Editing an antibody Fv against a Flavobacterium helix-turn-helix protein

The starting design was an antibody Fv set against helices and adjoining loops of a Cro/C1-type HTH DNA-binding domain-containing protein from Flavobacterium. All structures and binding outcomes described here were predicted by computer, and none was measured in an assay.

Target sequence: MQSELDNIKETLTERIRILFMEQHNGNKLQFAKKVGCDEKTLRLVFDKNQGMTMNLFFKIAHALKVEPSELIKDLKIDFENDI

Starting design: VH: DVQLQESGPSLVKPSQTLSLTCSVTGDSITNIGLSWIRKFPGNRLEYMGYVLSNGKVLYNPSLKSRISITRDTSKNQYYLDLNSVTTEDTATYYCANGDLDYWGQGTLVTVSA VL: DIVLTQSPATLSVTPGNSVSLSCRASQSIREELHWYQQKSHESPRLLIKYADELESGIPSRFRGRGRGTRFRLSINSVETEDFGMYFCQQGIVFPYTFGGGTKLEIK

A model of the two together, with the target as the first chain:
């Protein structure tokens, strides 16, 4: 269901937000520059729960100095829900 | 709905530590961020610190040597300690969630000899 | 720290008239400006986020605009419950900062 997808996205973006706040002390301009995106792009992902492209996802992981697998670790998709 | 309420003494002497509690209901504090903000006489607002949902704190550098923010997840409470206060620390102290759309009612703390 | 300068400091208006409040940032904050209302003996109330996004439950007579360093809050046809303090706040670089406020008062 759409709400299950929204929950997964919210969990992922919260993991990213925590790392961002820890590493960049809440400096959105600095983080956007390191990612290689506009600050508005981060706003849409973090505050509007907008999905991100795989390219953006890898750029974020690179900027945070974490393996992409660590960001998605233990995210569960229930393939049998929504029936 | 999240509800926040500040509590603590209304009068503190200079050089002492100002200690406040923010009690949260309606959600676990492990699910939200929290801000401490104060309003001085004359309507100046100052952002004091931001607590992440994992408990890490970002402090305003202007306060960094004097401020400590902690929490107790079992009591669903946050704690603010401000050391070595002066009369310039007289203000109304608020706690608010990370998005600043839910605020406590505020508590006035007067620092006076 | 990013300095936000609000003007005017006080704005006197007769109910029914419209007003515009200014907030100017010392450097570009893109759209990361938020507006709050604080009435006497109340806590701040979020009105507008991200320069122009009206918060749920806020009357449509409130409107925000701006980008970069210059922002405005407009109130069309001011009502008696609108009198009080208005603050802008930047959310782009920690520590987040507030403007000095504009007091909206009855003529």

The prefixes H: and L: mark the heavy and light chains, and target residues have no prefix. Numbering is sequential along each chain.

CDR-H2 gathered H:Tyr50, H:Leu52 and H:Leu58 around the target's Met21. CDR-L3 followed the target from Gly26 to Leu29, CDR-L1 lay by Lys28 and Glu39, and CDR-L2 met Arg43, Asp47 and Lys48. This was the initial working design.

The first mutant was L:R30Q/L:E32H. L:Arg30 had rested on Leu29 and paired with Asp38, while L:Glu32 had formed a salt bridge with Lys28, close to Glu39. Predicted affinity was far lower. The mutant could not be placed reliably on the target, perhaps because both salt-bridging charges were gone.

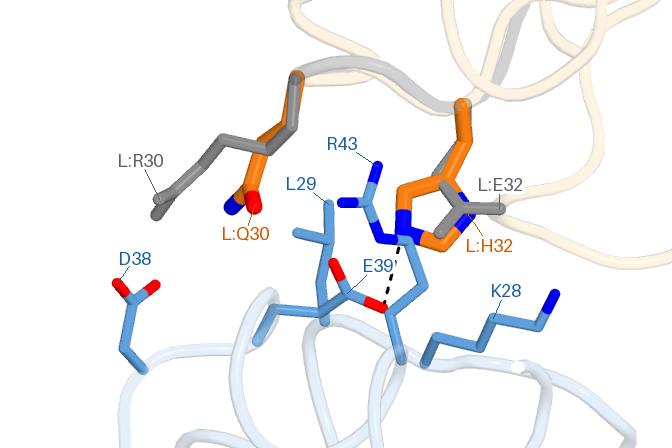
L:R30Q/L:E32H near Lys28, Asp38 and Glu39, with old side chains gray, new ones orange and target residues blue. Throughout, dashed lines are the polar contacts of just the one model drawn; a bond that most other predictions lack is treated as absent in the text.

In H:L52P/H:S53T/H:N54R/L:F94N, the replaced residues had touched Met21, Glu14, Ile18 and Gly26, respectively. The set was expected to hurt binding severely, and no dependable pose emerged. Proline may have distorted CDR-H2 or removed useful packing, but the four edits could not be judged separately.

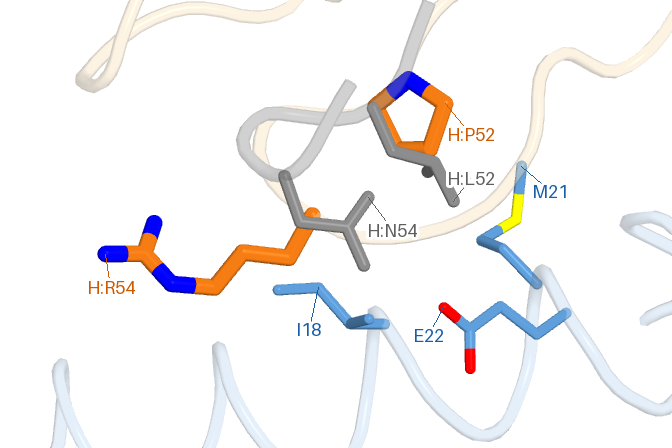
H:L52P/H:N54R laid onto the earlier pose, beside Ile18, Met21 and Glu22.

Next came H:L52K/L:S28N/L:Y50F/L:G91L. H:Leu52 had lain against Met21, L:Ser28 had grazed Leu29, L:Tyr50 had contacted Arg43 and hydrogen-bonded to Asp47, and the L:Gly91 backbone had bonded to Lys28. Predicted affinity fell sharply, again without a trustworthy pose. Putting a charge against nonpolar Met21 was one plausible cause.

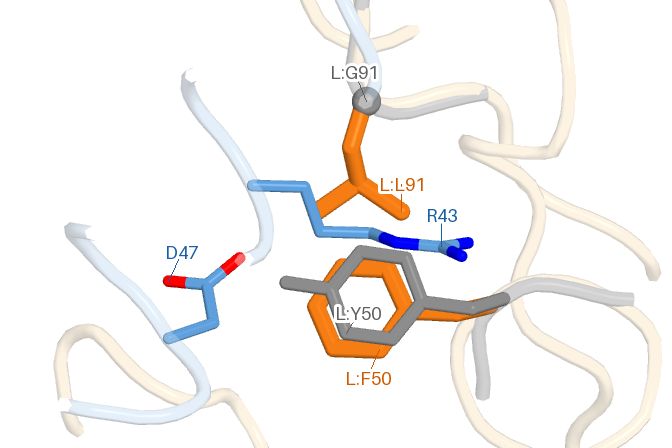
L:Y50F/L:G91L laid onto the earlier pose, with Arg43 and Asp47.

H:I32T/L:V93I changed an isoleucine with no lasting target contact and a valine that leaned on Asn27. The pair was expected to enhance affinity and entered the working design. L:Ile93 still met Asn27, H:Thr32 made no steady contact, and L:Glu53 gained a salt bridge to Arg43. That bridge or a fuller fit at Asn27 may have contributed, though neither edit was tested alone.

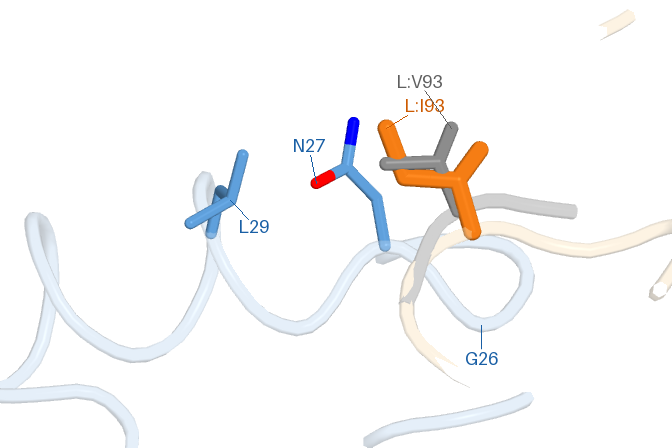
L:V93I beside Gly26, Asn27 and Leu29.

L:Y50F/L:G91Y removed the hydroxyl near Asp47 and added a ring to the glycine whose backbone bonded to Lys28. Predicted affinity was about the same, and the working design stood. L:Phe50 lost the hydrogen bond but lay against Arg43, Asp47 and Lys48. L:Tyr91 kept the backbone bond and added packing against Lys28, while L:Tyr96 bonded to the Gly26 backbone. Gains and losses may have cancelled.

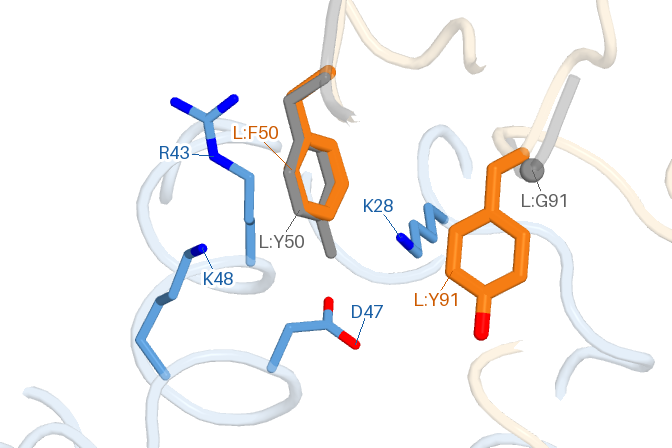
L:Y50F/L:G91Y with Lys28, Arg43, Asp47 and Lys48.

L:R30E/L:E31Q replaced an arginine that now touched only Leu29 and a glutamate close to the like charge of Glu39. Predicted affinity was higher, and both edits were carried forward. L:Glu30 rested against Leu29 and Glu39, and L:Gln31 hydrogen-bonded to Arg43. The neutral amide plausibly traded repulsion for a polar bond, although its share of the gain was not isolated.

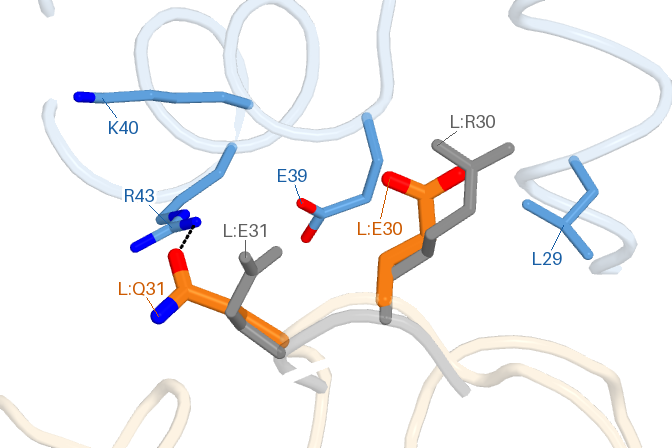
L:R30E/L:E31Q among Leu29, Glu39, Lys40 and Arg43.

H:Y50R/H:D99A altered a tyrosine on Met21 and an aspartate near Asp47. It was expected to reduce affinity and was set aside. H:Ala99 made no steady contact, and H:Leu52 gained one with Ile18. H:Arg50 still reached Met21 but approached Arg17, so new repulsion between positive charges may have outweighed any relief near Asp47.

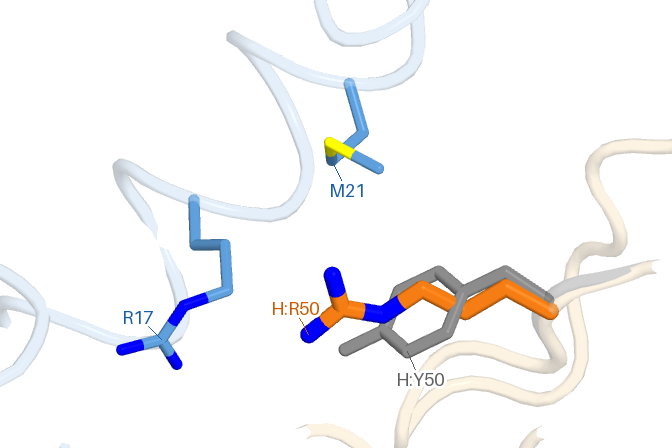
H:Y50R beside Arg17 and Met21.

H:L52E/L:Y50F revisited the leucine on Met21 and the tyrosine bonded to Asp47. Predicted affinity was much lower, and the model found no convincing placement. Because L:Y50F had been tolerated alongside L:G91Y, suspicion fell mainly on losing H:Leu52: a carboxylate is a poor partner for methionine.

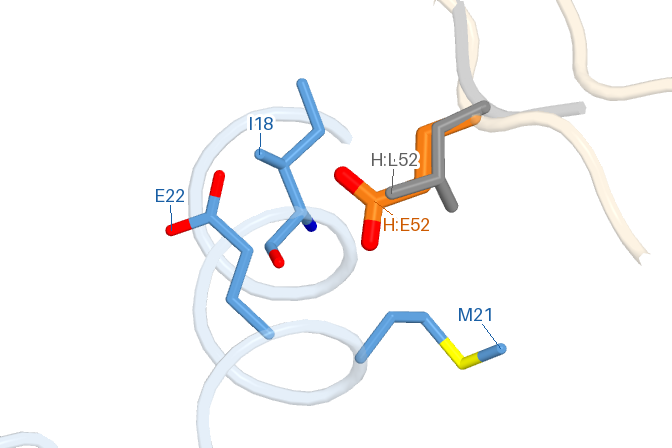
H:L52E with Ile18, Met21 and Glu22.

L:E32D/L:Y96F shortened the acid paired with Lys28 and trimmed a tyrosine that only brushed Met21. Predicted affinity hardly moved, and neither edit was kept. L:Asp32 held the salt bridge but lost its packing, L:Phe96 grazed Gly26, and L:Glu30 bonded to the Glu39 backbone. Here the acid's charge seemed to matter more than its length.

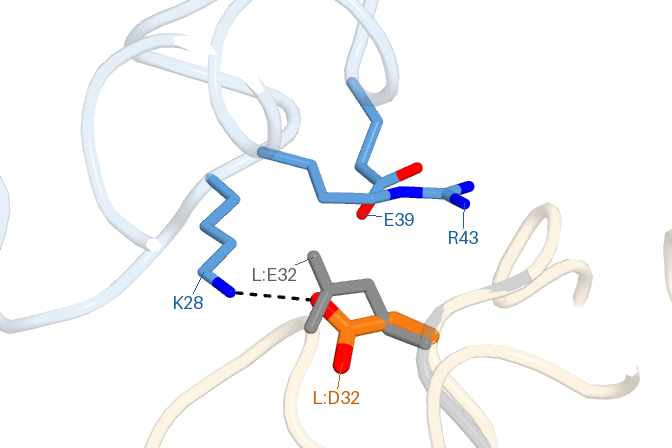
L:E32D near Lys28, Glu39 and Arg43.

L:E30Y/L:E32D/L:Y50F/L:I92L combined two earlier edits with changes to L:Glu30, which touched Leu29 and Glu39, and L:Ile92, which touched those two and Lys28. The combination was expected to hurt. L:Tyr30 preserved its contacts and L:Asp32 its salt bridge, but L:Phe50 reached only Arg43, and L:Leu92 retained only its backbone bond to Lys28. Thinner packing was a likely cause, with leucine's different branching perhaps fitting less well.

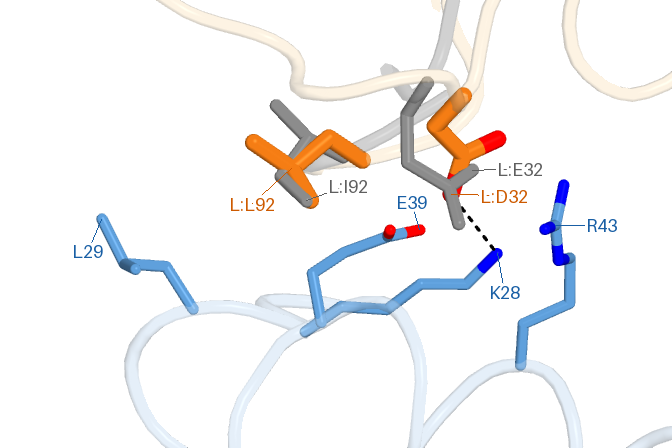
L:E32D/L:I92L with Lys28, Leu29, Glu39 and Arg43.

In H:N31R/H:L34W/H:D99S/L:I29V, the old residues had no steady target contact, apart from H:Asp99 lying near Asp47. Predicted affinity rose, and this mutant became the working design. H:Arg31 skimmed Glu10 and Glu14, while the other new residues made no lasting contact. Adding a positive charge near two acids and removing a negative one near Asp47 may have helped. The contacts revealed no role for H:Trp34 or L:Val29.

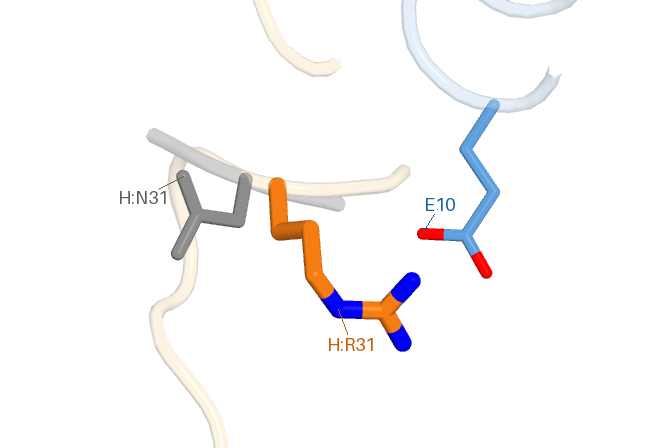
H:N31R near Glu10.

H:K56G/H:D101E removed a lysine that by now formed a salt bridge with Glu22 and lengthened an aspartate with no steady contact. Expected affinity was essentially unchanged, so the working design remained. Neither new residue engaged the target, suggesting that this bridge contributed little.

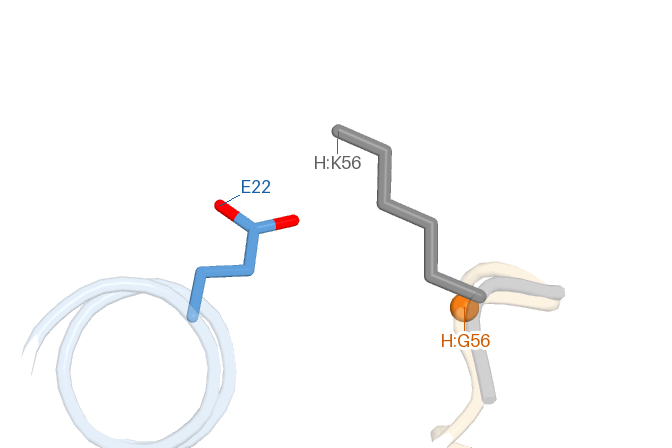
H:K56G beside Glu22.

H:G33F/H:S53P replaced a glycine that just reached Glu14 and a serine hydrogen-bonded to it. The mutant was expected neither to help nor to hurt, and was not adopted. H:Phe33 lay against Arg17 and Met21, and H:Pro53 against Ile18. H:Thr32 took up a hydrogen bond to Glu14, and H:Tyr50 gained one to the Met21 backbone. However, H:Asn54 left Ile18, H:Leu58 left Met21 and L:Glu30 left Leu29, in what appeared to be an even exchange.

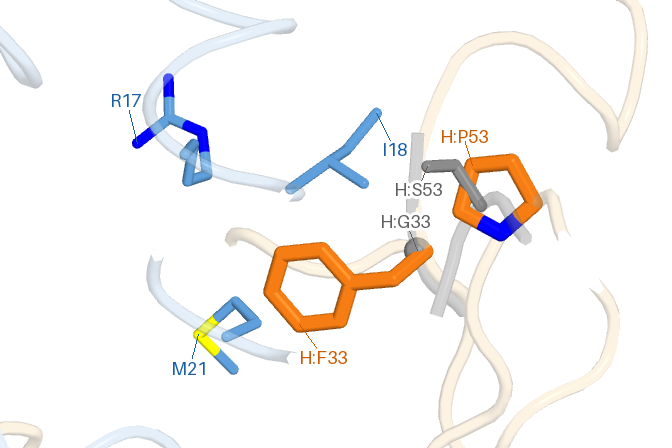
H:G33F/H:S53P by Arg17, Ile18 and Met21, with the old binder laid onto the new pose.

H:S53P/L:Y96W again replaced the serine bonded to Glu14, this time also enlarging the tyrosine at the edge of Met21. Predicted affinity was lower. H:Pro53 met Ile18 and L:Trp96 settled against Met21, but no substitute bond to Glu14 appeared. That loss, or the bulk of tryptophan, could explain the decline.

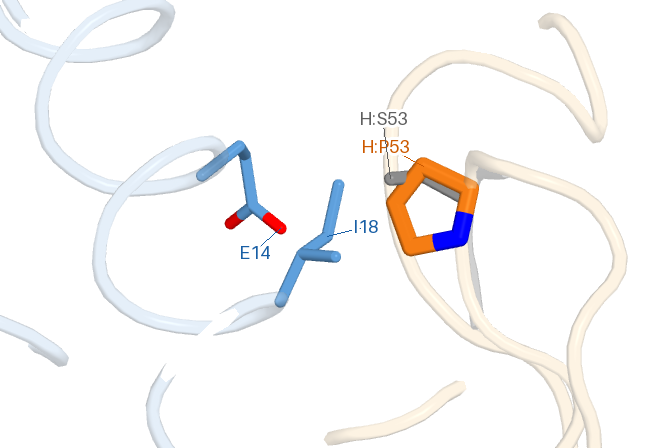
H:S53P with Glu14 and Ile18.

H:K56R/L:K49Y changed the lysine paired with Glu22 and a framework lysine close to the target's Lys48. It was expected to reduce affinity greatly. H:Arg56 preserved the Glu22 bridge, L:Tyr49 made no steady contact, and L:Glu53 lost its bridge to Lys48. The framework edit may have disturbed CDR-L2, although the contacts did not fully explain so large a drop.

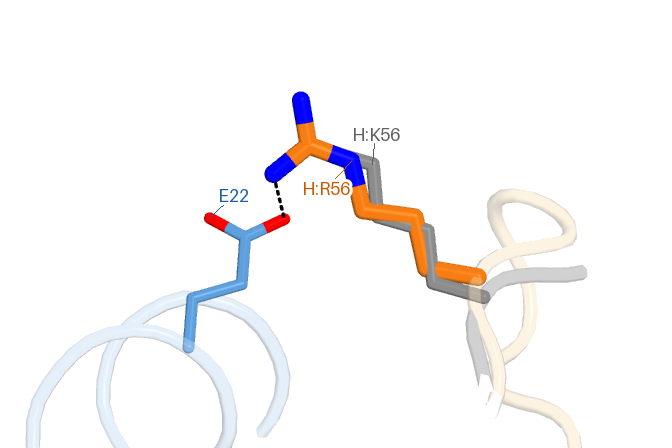
H:K56R beside Glu22.

The best design overall therefore carried H:N31R/H:I32T/H:L34W/H:D99S and L:I29V/L:R30E/L:E31Q/L:V93I. Its predicted affinity was far higher than that of the starting design, and its interface was modelled with moderate confidence.

Final design: VH: DVQLQESGPSLVKPSQTLSLTCSVTGDSITRTGWSWIRKFPGNRLEYMGYVLSNGKVLYNPSLKSRISITRDTSKNQYYLDLNSVTTEDTATYYCANGSLDYWGQGTLVTVSA VL: DIVLTQSPATLSVTPGNSVSLSCRASQSVEQELHWYQQKSHESPRLLIKYADELESGIPSRFRGRGRGTRFRLSINSVETEDFGMYFCQQGIIFPYTFGGGTKLEIK

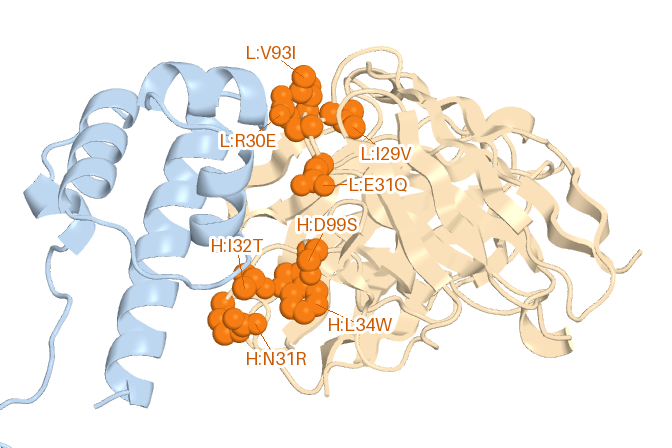
The final complex, with the target pale blue, the binder pale orange and side chains that differ from the start as orange spheres.

For the heavy chain, the predictions favored uncharged, largely nonpolar side chains around Met21, supplied by H:Tyr50, H:Leu52 and H:Leu58, and a hydrogen-bond donor such as H:Ser53 for Glu14. For the light chain, they favored an acid at L:32 for Lys28, isoleucines at L:92 and L:93, and backbone bonds from CDR-L3 to Gly26 and Lys28. L:Gln31, aromatic L:Tyr50 and acidic L:Glu53 together served the patch of Arg43, Asp47 and Lys48. A positive residue at H:31 and a neutral one at H:99 accompanied a predicted gain, whereas the bridge to Glu22 appeared dispensable.

The predictions disfavored mutants with a charge or proline at H:52, arginine at H:50, leucine at L:92, tyrosine at L:49, or an unreplaced loss of the Glu14 bond. Since every mutant carried several edits, each of these preferences remained an inference.